# A nanobody against an ArnR1-like winged helix-turn-helix protein

The target, an ArnR1-like winged helix-turn-helix domain-containing protein from Nitrososphaerota: MSKHQYRSEMGIISDILRVVLDCDRHGTIISSISRSANLSHYTAIEKCQKLIDFGLMKSTNDGRTRTFTITEKGIHFFQELQKFLETVQEIKIRY

The starting nanobody and first lead: QVQLQESGGGLVQPGGSLRLSCAASGTIFSSYLVGWYRQAPGKERELVASITRSDIITYAESVEGRFTISRDNVKNTLYLQMNSLKPEDTAMYYCRDYKYNSWGQGTQVTVSS

Predicted structure:
């Protein structure tokens, strides 16, 4: 999704969670999230911290690299979010 | 795109067991999230179980301890082992691949009372 298109807060969260889900079991780093979710570095950090605060993600630091992984709560939230976004899209198309 | 085909449904008595299979062409095991959903007549489709590429598994509360999701990378197949079946488990069961937003056509599970 390009930076020149409208993207809701929930769309941004969906993209972040999808990027983190699409990584292997070691997780992903902030630069990968920023690039793949089309976010500035600052915004990626801000959004990821909010997701951690809500228990949807967690991070670990091995002294050199901070990596992010999704939690079970986060997976559940992502699935409900996909259902919600699909419903919103259908309503918009019908109008 | 990926095509999904469910099988293994049928008629079973309460307390019985069934194993559902979802065969995929292509990339089901490279998808970041795949899962099983079910839909009873007149109800919304609901999540039953899911598994991530990293083998993180999630179950609906109503099936936890009775159902087991698994996958076989060699056969490119997703499974749902259903034990201790109850009449409330009666539904059409679907597999889903989130990467391609693909659904199978479903397999019917009927638990007679």
């Amino acid at each position: 999704m390009s930076k020149h298109q409208y993207r809701s807060e929930m769309g941004i969260i969906s993209d972040i969670l999808r990027v983190v889900l699409d990584c292997d079991r070691h997780g992903t780093i902030i630069s990968s999230i920023s690039r793949s979710a089309n976010l500035s570095h600052y915004t990626a950090i801000e959004k990821c911290q909010k997701l951690i605060d809500f228990g949807l993600m967690k991070s670990t630091n091995d002294g050199r690299t901070r990596t992010f992984t999704i939690t079970e709560k986060g997976i559940h939230f992502f699935q409900e979010l996909q259902k919600f976004l699909e419903t919103v899209q259908e309503i918009k198309i019908r109008y | 795109q990926v095509q999904l085909q469910e099988s293994g449904g049928g008629l079973v008595q309460p307390g019985g067991s069934l194993r559902l299979s979802c065969a995929a062409s292509g990339t089901i095991f490279s998808s970041y999230l795949v899962g099983w959903y079910r839909q009873a007549p007149g109800k919304e489709r609901e999540l039953v179980a899911s598994i991530t590429r990293s083998d993180i598994i999630t179950y609906a509360e109503s099936v936890e301890g009775r159902f087991t999701i698994s996958r076989d990378n060699v056969k490119n197949t997703l499974y749902l082992q259903m034990n201790s079946l109850k009449p409330e488990d009666t539904a059409m069961y679907y597999c889903r691949d989130y990467k391609y937003n693909s659904w199978g056509q479903g397999t019917q599970v009927t638990v007679s009372s």

The site is mostly helical. Target residues Leu21, Ile75 and Phe78 offer a nonpolar surface, accompanied by polar His76, Gln79 and Gln82, acidic Asp22, Glu72 and Glu86, and basic Arg18, Arg25 and Lys83. All edits are to the binder, and numbering is sequential along each chain rather than by an antibody scheme. Every structure and binding effect here is computed, not measured.

## Y98L

Binder Tyr98, in CDR3, lies against target Phe78, Gln79 and Gln82 and hydrogen-bonds to Gln79. With leucine in its place, predicted binding is reduced. The model cannot place this design reliably, so the need for a broad aromatic ring is only an inference.

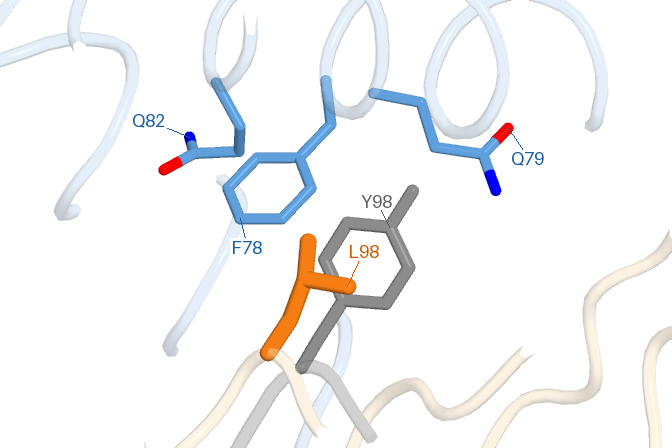
Y98L beside target Phe78, Gln79 and Gln82, with the old side chain gray, the new one orange and target residues blue. The close-ups each come from a single predicted structure, whose polar contacts are dashed; only those that persist from model to model count as bonds in the text.

## Y32R and R53K

Binder Tyr32, in CDR1, contacts target Arg18, Leu21, Asp22 and Phe78, while CDR2's Arg53 forms a salt bridge with target Asp22 and hydrogen-bonds to its backbone. Editing both is predicted to be strongly deleterious. No dependable pose emerges, and this design cannot divide the blame.

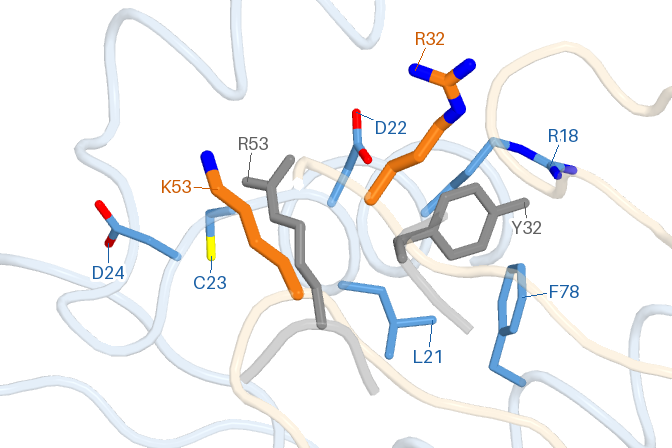
Y32R and R53K near target Arg18, Leu21, Asp22 and Phe78.

## Y32F and Y98L

This design removes the hydroxyl of binder Tyr32, near target Leu21 and Asp22, and again replaces the Tyr98 ring beside target Gln79. It is inferior by the score, and its placement is uncertain. Y98L alone fares similarly, so little is learned about Y32F.

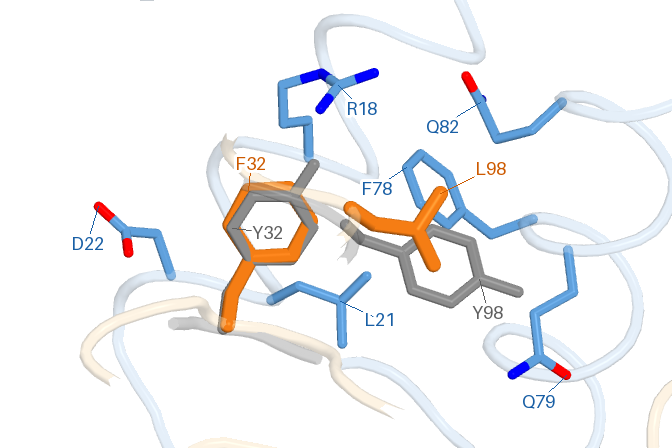
Y32F and Y98L with target Leu21, Asp22, Phe78 and Gln79.

## T52S

Binder Thr52, in CDR2, rests against target Leu21 and Ile75. Trimming it to serine is expected to help, and this becomes the current lead. Ser52 only grazes those residues, and binder Ile56 gains contact with target Ile70 and Glu72. Hydrogen bonds from binder Ser54 to the target's Arg25 backbone and from binder Tyr98 to target Gln79 are lost. Removing the methyl may let the loop settle more comfortably.

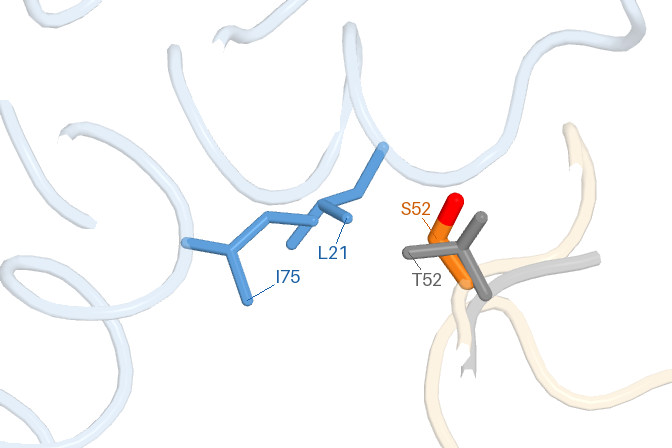
T52S facing target Leu21 and Ile75.

## R53K

Binder Arg53 holds target Asp22 by both side chain and backbone. With lysine, the design is less likely to bind, by the model. The backbone hydrogen bond survives but the salt bridge goes, and binder Tyr32 loses target Arg18 and Phe78. Lysine perhaps reaches the carboxylate less easily in this setting.

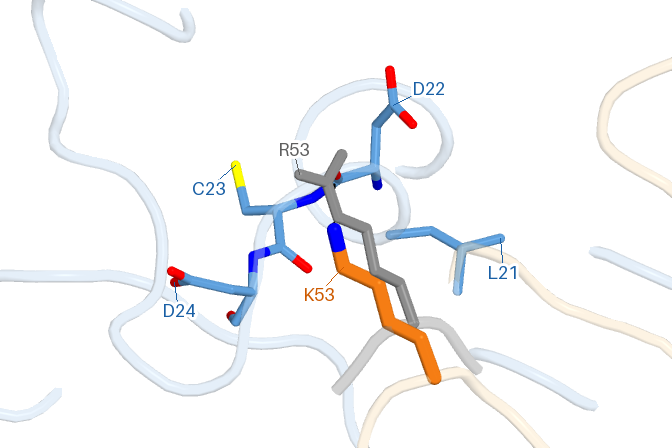
R53K alongside target Leu21, Asp22, Cys23 and Asp24.

## S52A

Binder Ser52 makes only glancing contact with target Leu21 and Ile75. Alanine is predicted to be neutral, and the current lead keeps serine. Ala52 touches the same pair just as lightly, suggesting that the hydroxyl contributes little.

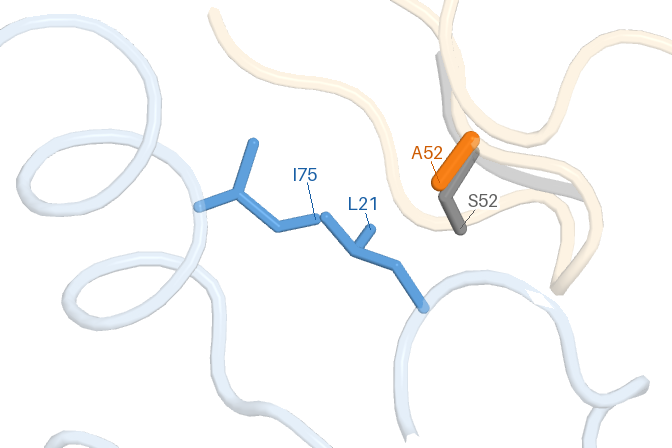
S52A opposite target Leu21 and Ile75.

## Y32I and R53K

Isoleucine replaces binder Tyr32, which spans target Arg18, Leu21, Asp22 and Phe78, and lysine again replaces Arg53 at target Asp22. Predicted binding is improved, and both edits join the current lead. Ile32 gives up only Phe78, Lys53 now makes the salt bridge, and the backbone of binder Tyr98 hydrogen-bonds to target Arg18. Since R53K alone is unfavorable, the gain points to Y32I, whose smaller side chain may let the neighboring loops seat better.

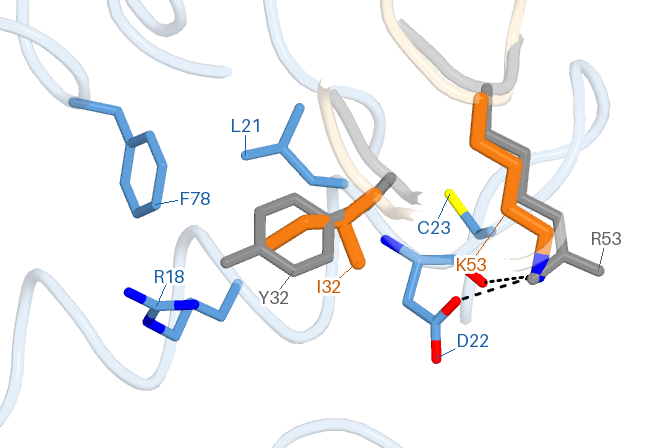
Y32I and R53K among target Arg18, Leu21, Asp22 and Phe78.

## L33I

Binder Leu33, in CDR1, nestles against target Ile75, Phe78 and Gln79. Its isomer isoleucine is expected to hurt badly. The model finds no convincing arrangement, though branching next to the backbone may fit this surface poorly.

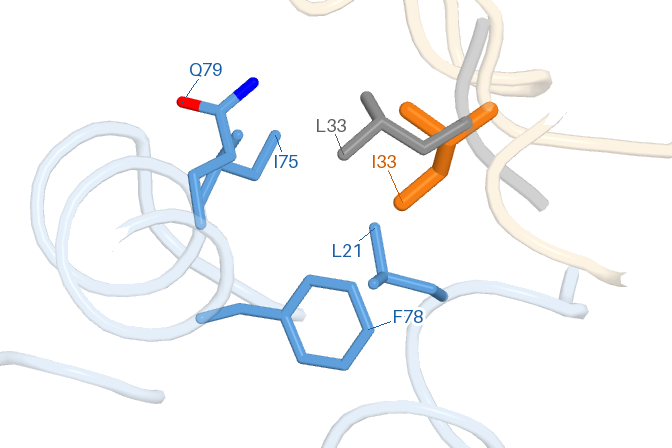
L33I laid onto the earlier design's pose, with target Leu21, Ile75, Phe78 and Gln79.

## S52A and T58L

In CDR2, Ser52 skims target Leu21 and Ile75, and Thr58 meets target Glu72 and His76. The double edit is superior by the score and becomes the current lead. Leu58 keeps both contacts and adds target Ile75, while binder Ile56 loses target Ile70. S52A is neutral in an earlier lead, so leucine's longer nonpolar reach is the likelier cause.

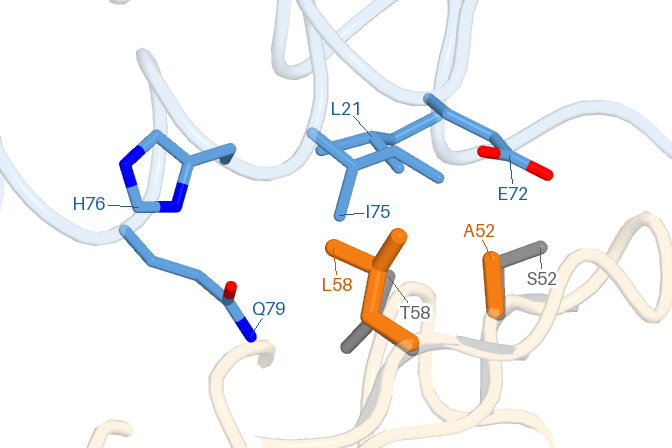
S52A and T58L with target Leu21, Glu72, Ile75 and His76.

## R96S

Binder Arg96, in CDR3, forms a salt bridge with target Glu86. Serine leaves predicted binding greatly reduced. It makes no lasting contact with the target, and the missing charge pair probably explains the loss.

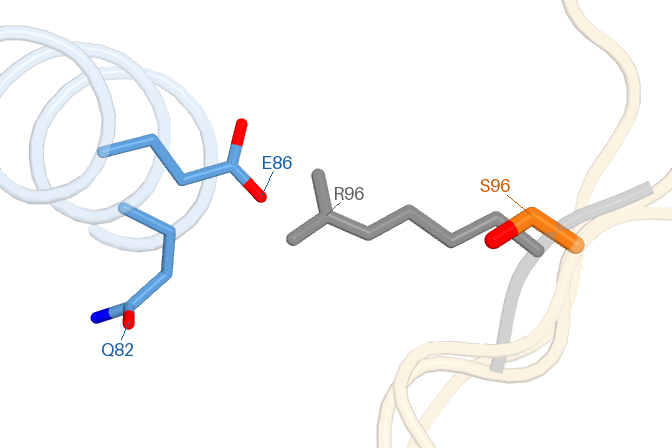
R96S near target Gln82 and Glu86.

## K53Y

Binder Lys53 pairs with target Asp22 and touches Cys23. Tyrosine makes the design far less likely to bind, by the model. It lies along target Cys23, Asp24 and Arg25 and hydrogen-bonds to the backbone of Val20 and Cys23. These contacts apparently cannot replace a positive charge at Asp22.

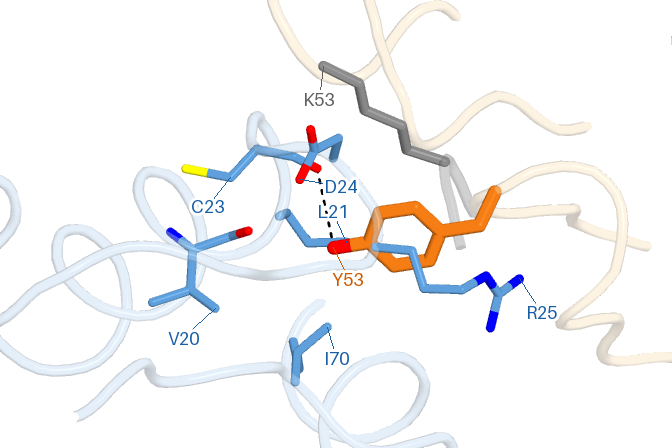
K53Y with the old binder laid onto the new pose, showing target Val20, Cys23, Asp24 and Arg25.

## I56E and L58Q

Binder Ile56 and Leu58 both cover target Glu72 and Ile75, and Leu58 also reaches target His76. The polar replacements are far inferior by the score. Both still touch Ile75, and Gln58 hydrogen-bonds to the Glu72 backbone, but Glu56 brings a negative charge close to that acid. Repulsion and reduced nonpolar contact could each contribute.

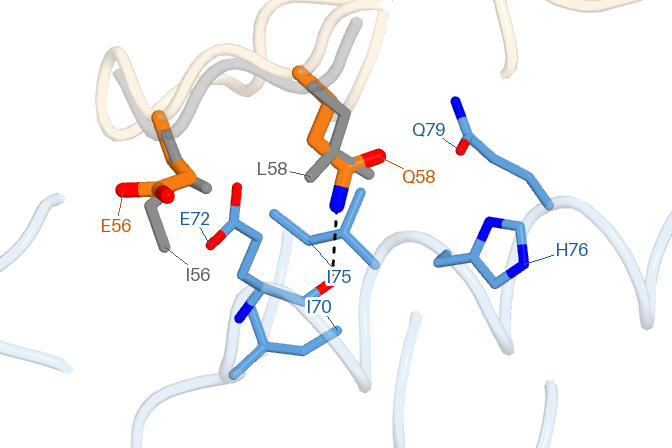
I56E and L58Q around target Glu72, Ile75 and His76.

## Y98R

The ring of binder Tyr98 leans on target Phe78, Gln79 and Gln82. Arginine is predicted to be strongly deleterious. It keeps Gln82 and the backbone hydrogen bond to target Arg18, and even gains a salt bridge to target Glu86, but leaves Phe78 and Gln79. Together with Y98L, this suggests that aromatic coverage matters more than an added charge pair.

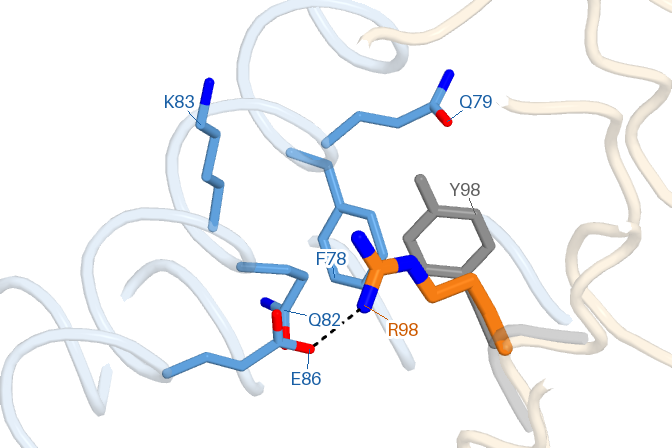
Y98R beside target Phe78, Gln79, Gln82 and Glu86.

## I32V and N101V

In the current lead, Ile32 contacts target Leu21 and Asp22, and CDR3's Asn101 brushes target Arg18. Valine at both positions is expected to hurt. Val32 has no persistent contact, Val101 only skims target Glu86, and binder Lys53 loses its salt bridge. Valine may be too short at position 32, although neither edit is tested alone.

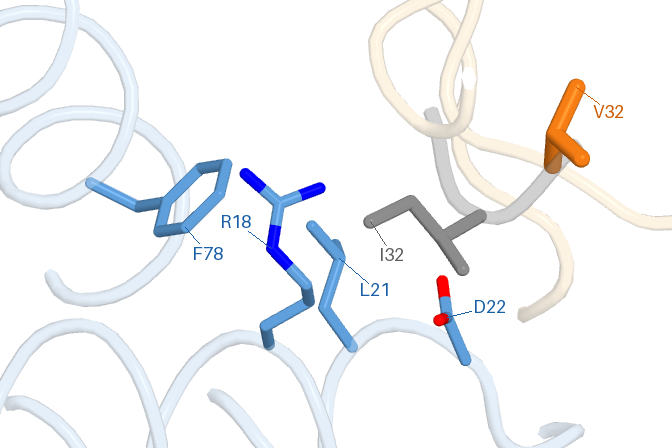
I32V with target Arg18, Leu21, Asp22 and Phe78.

## S50D and K99V

Binder Ser50 hydrogen-bonds to target Gln79, and binder Lys99 lightly touches target Arg18. Predicted binding falls sharply when both are edited. With no trustworthy pose, contacts cannot explain the result, though burying an aspartate is generally costly.

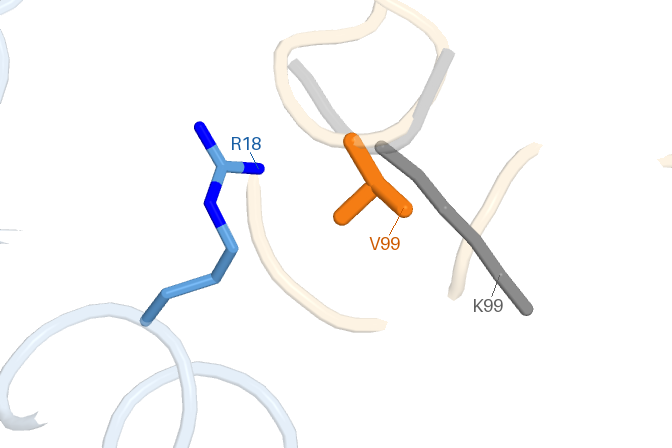
K99V laid onto the earlier design's pose, near target Arg18.

## L58N

Binder Leu58 stretches across target Glu72, Ile75 and His76. Asparagine is inferior by the score. Only the Glu72 contact remains, consistent with a preference for a longer, nonpolar side chain.

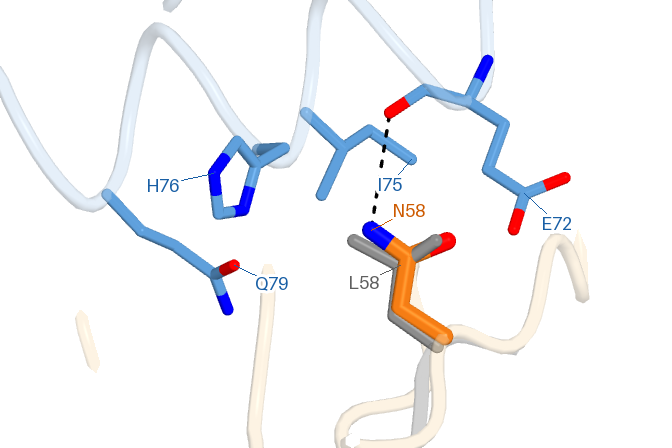
L58N facing target Glu72, Ile75 and His76.

## I32L and R96N

Binder Ile32 sits against target Leu21 and Asp22, and binder Arg96 pairs with target Glu86. Together these edits are expected to hurt greatly. Leu32 retains both contacts, but Asn96 has no stable partner, and binder Tyr98 loses its backbone hydrogen bond to target Arg18. Given R96S, the lost salt bridge is the main suspect, while the effect of I32L remains unresolved.

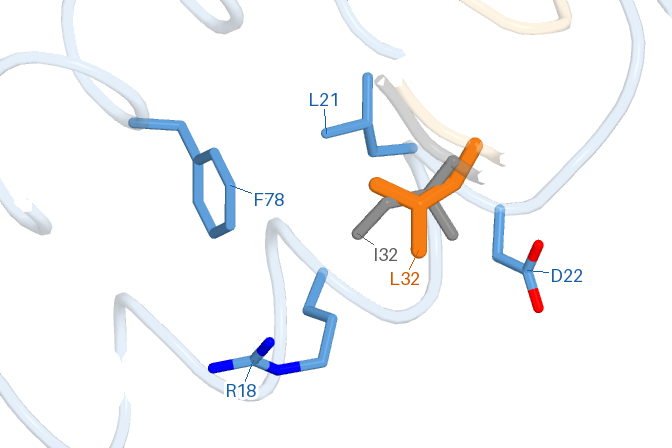
I32L near target Arg18, Leu21, Asp22 and Phe78.

## The final design: Y32I, T52A, R53K and T58L

The best design overall is the current lead: QVQLQESGGGLVQPGGSLRLSCAASGTIFSSILVGWYRQAPGKERELVASIAKSDIILYAESVEGRFTISRDNVKNTLYLQMNSLKPEDTAMYYCRDYKYNSWGQGTQVTVSS

Its predicted binding is much improved over the start, and its modelled interface is moderately confident.

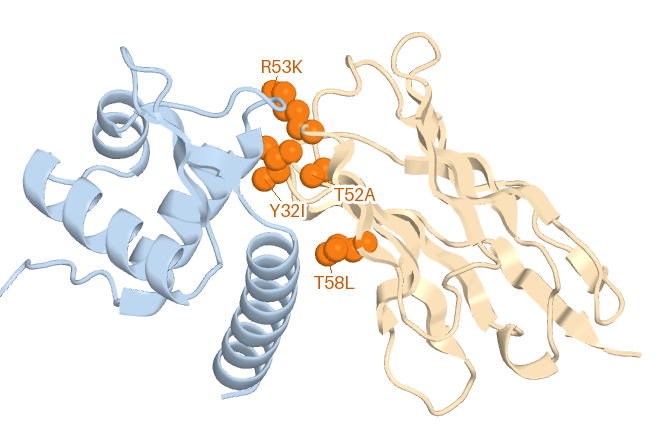
The final complex, with the target pale blue, the binder pale orange and side chains that differ from the start as orange spheres.

## What this target wants

The predictions favor closely fitted nonpolar side chains: binder Ile32 at target Leu21, Leu33 at target Ile75 and Phe78, and Ile56 and Leu58 over target Ile75. They also favor tyrosine at binder position 98, across target Phe78 and Gln79, and a small serine or alanine at binder position 52.

Positive charges are favored at binder position 53, facing target Asp22, and position 96, facing target Glu86. Lysine makes the first bridge alongside Ile32, where arginine is untested. The final model also retains binder Ser50 at target Gln79 and framework Glu44 at target Lys83, though neither is tested alone.

The predictions argue against removing the charge at binder position 53 or 96, and against isoleucine at 33, asparagine at 58, and leucine or arginine at 98. Acids at 50 or 56 and arginine or valine at 32 also look unfavorable, but that evidence comes only from paired edits.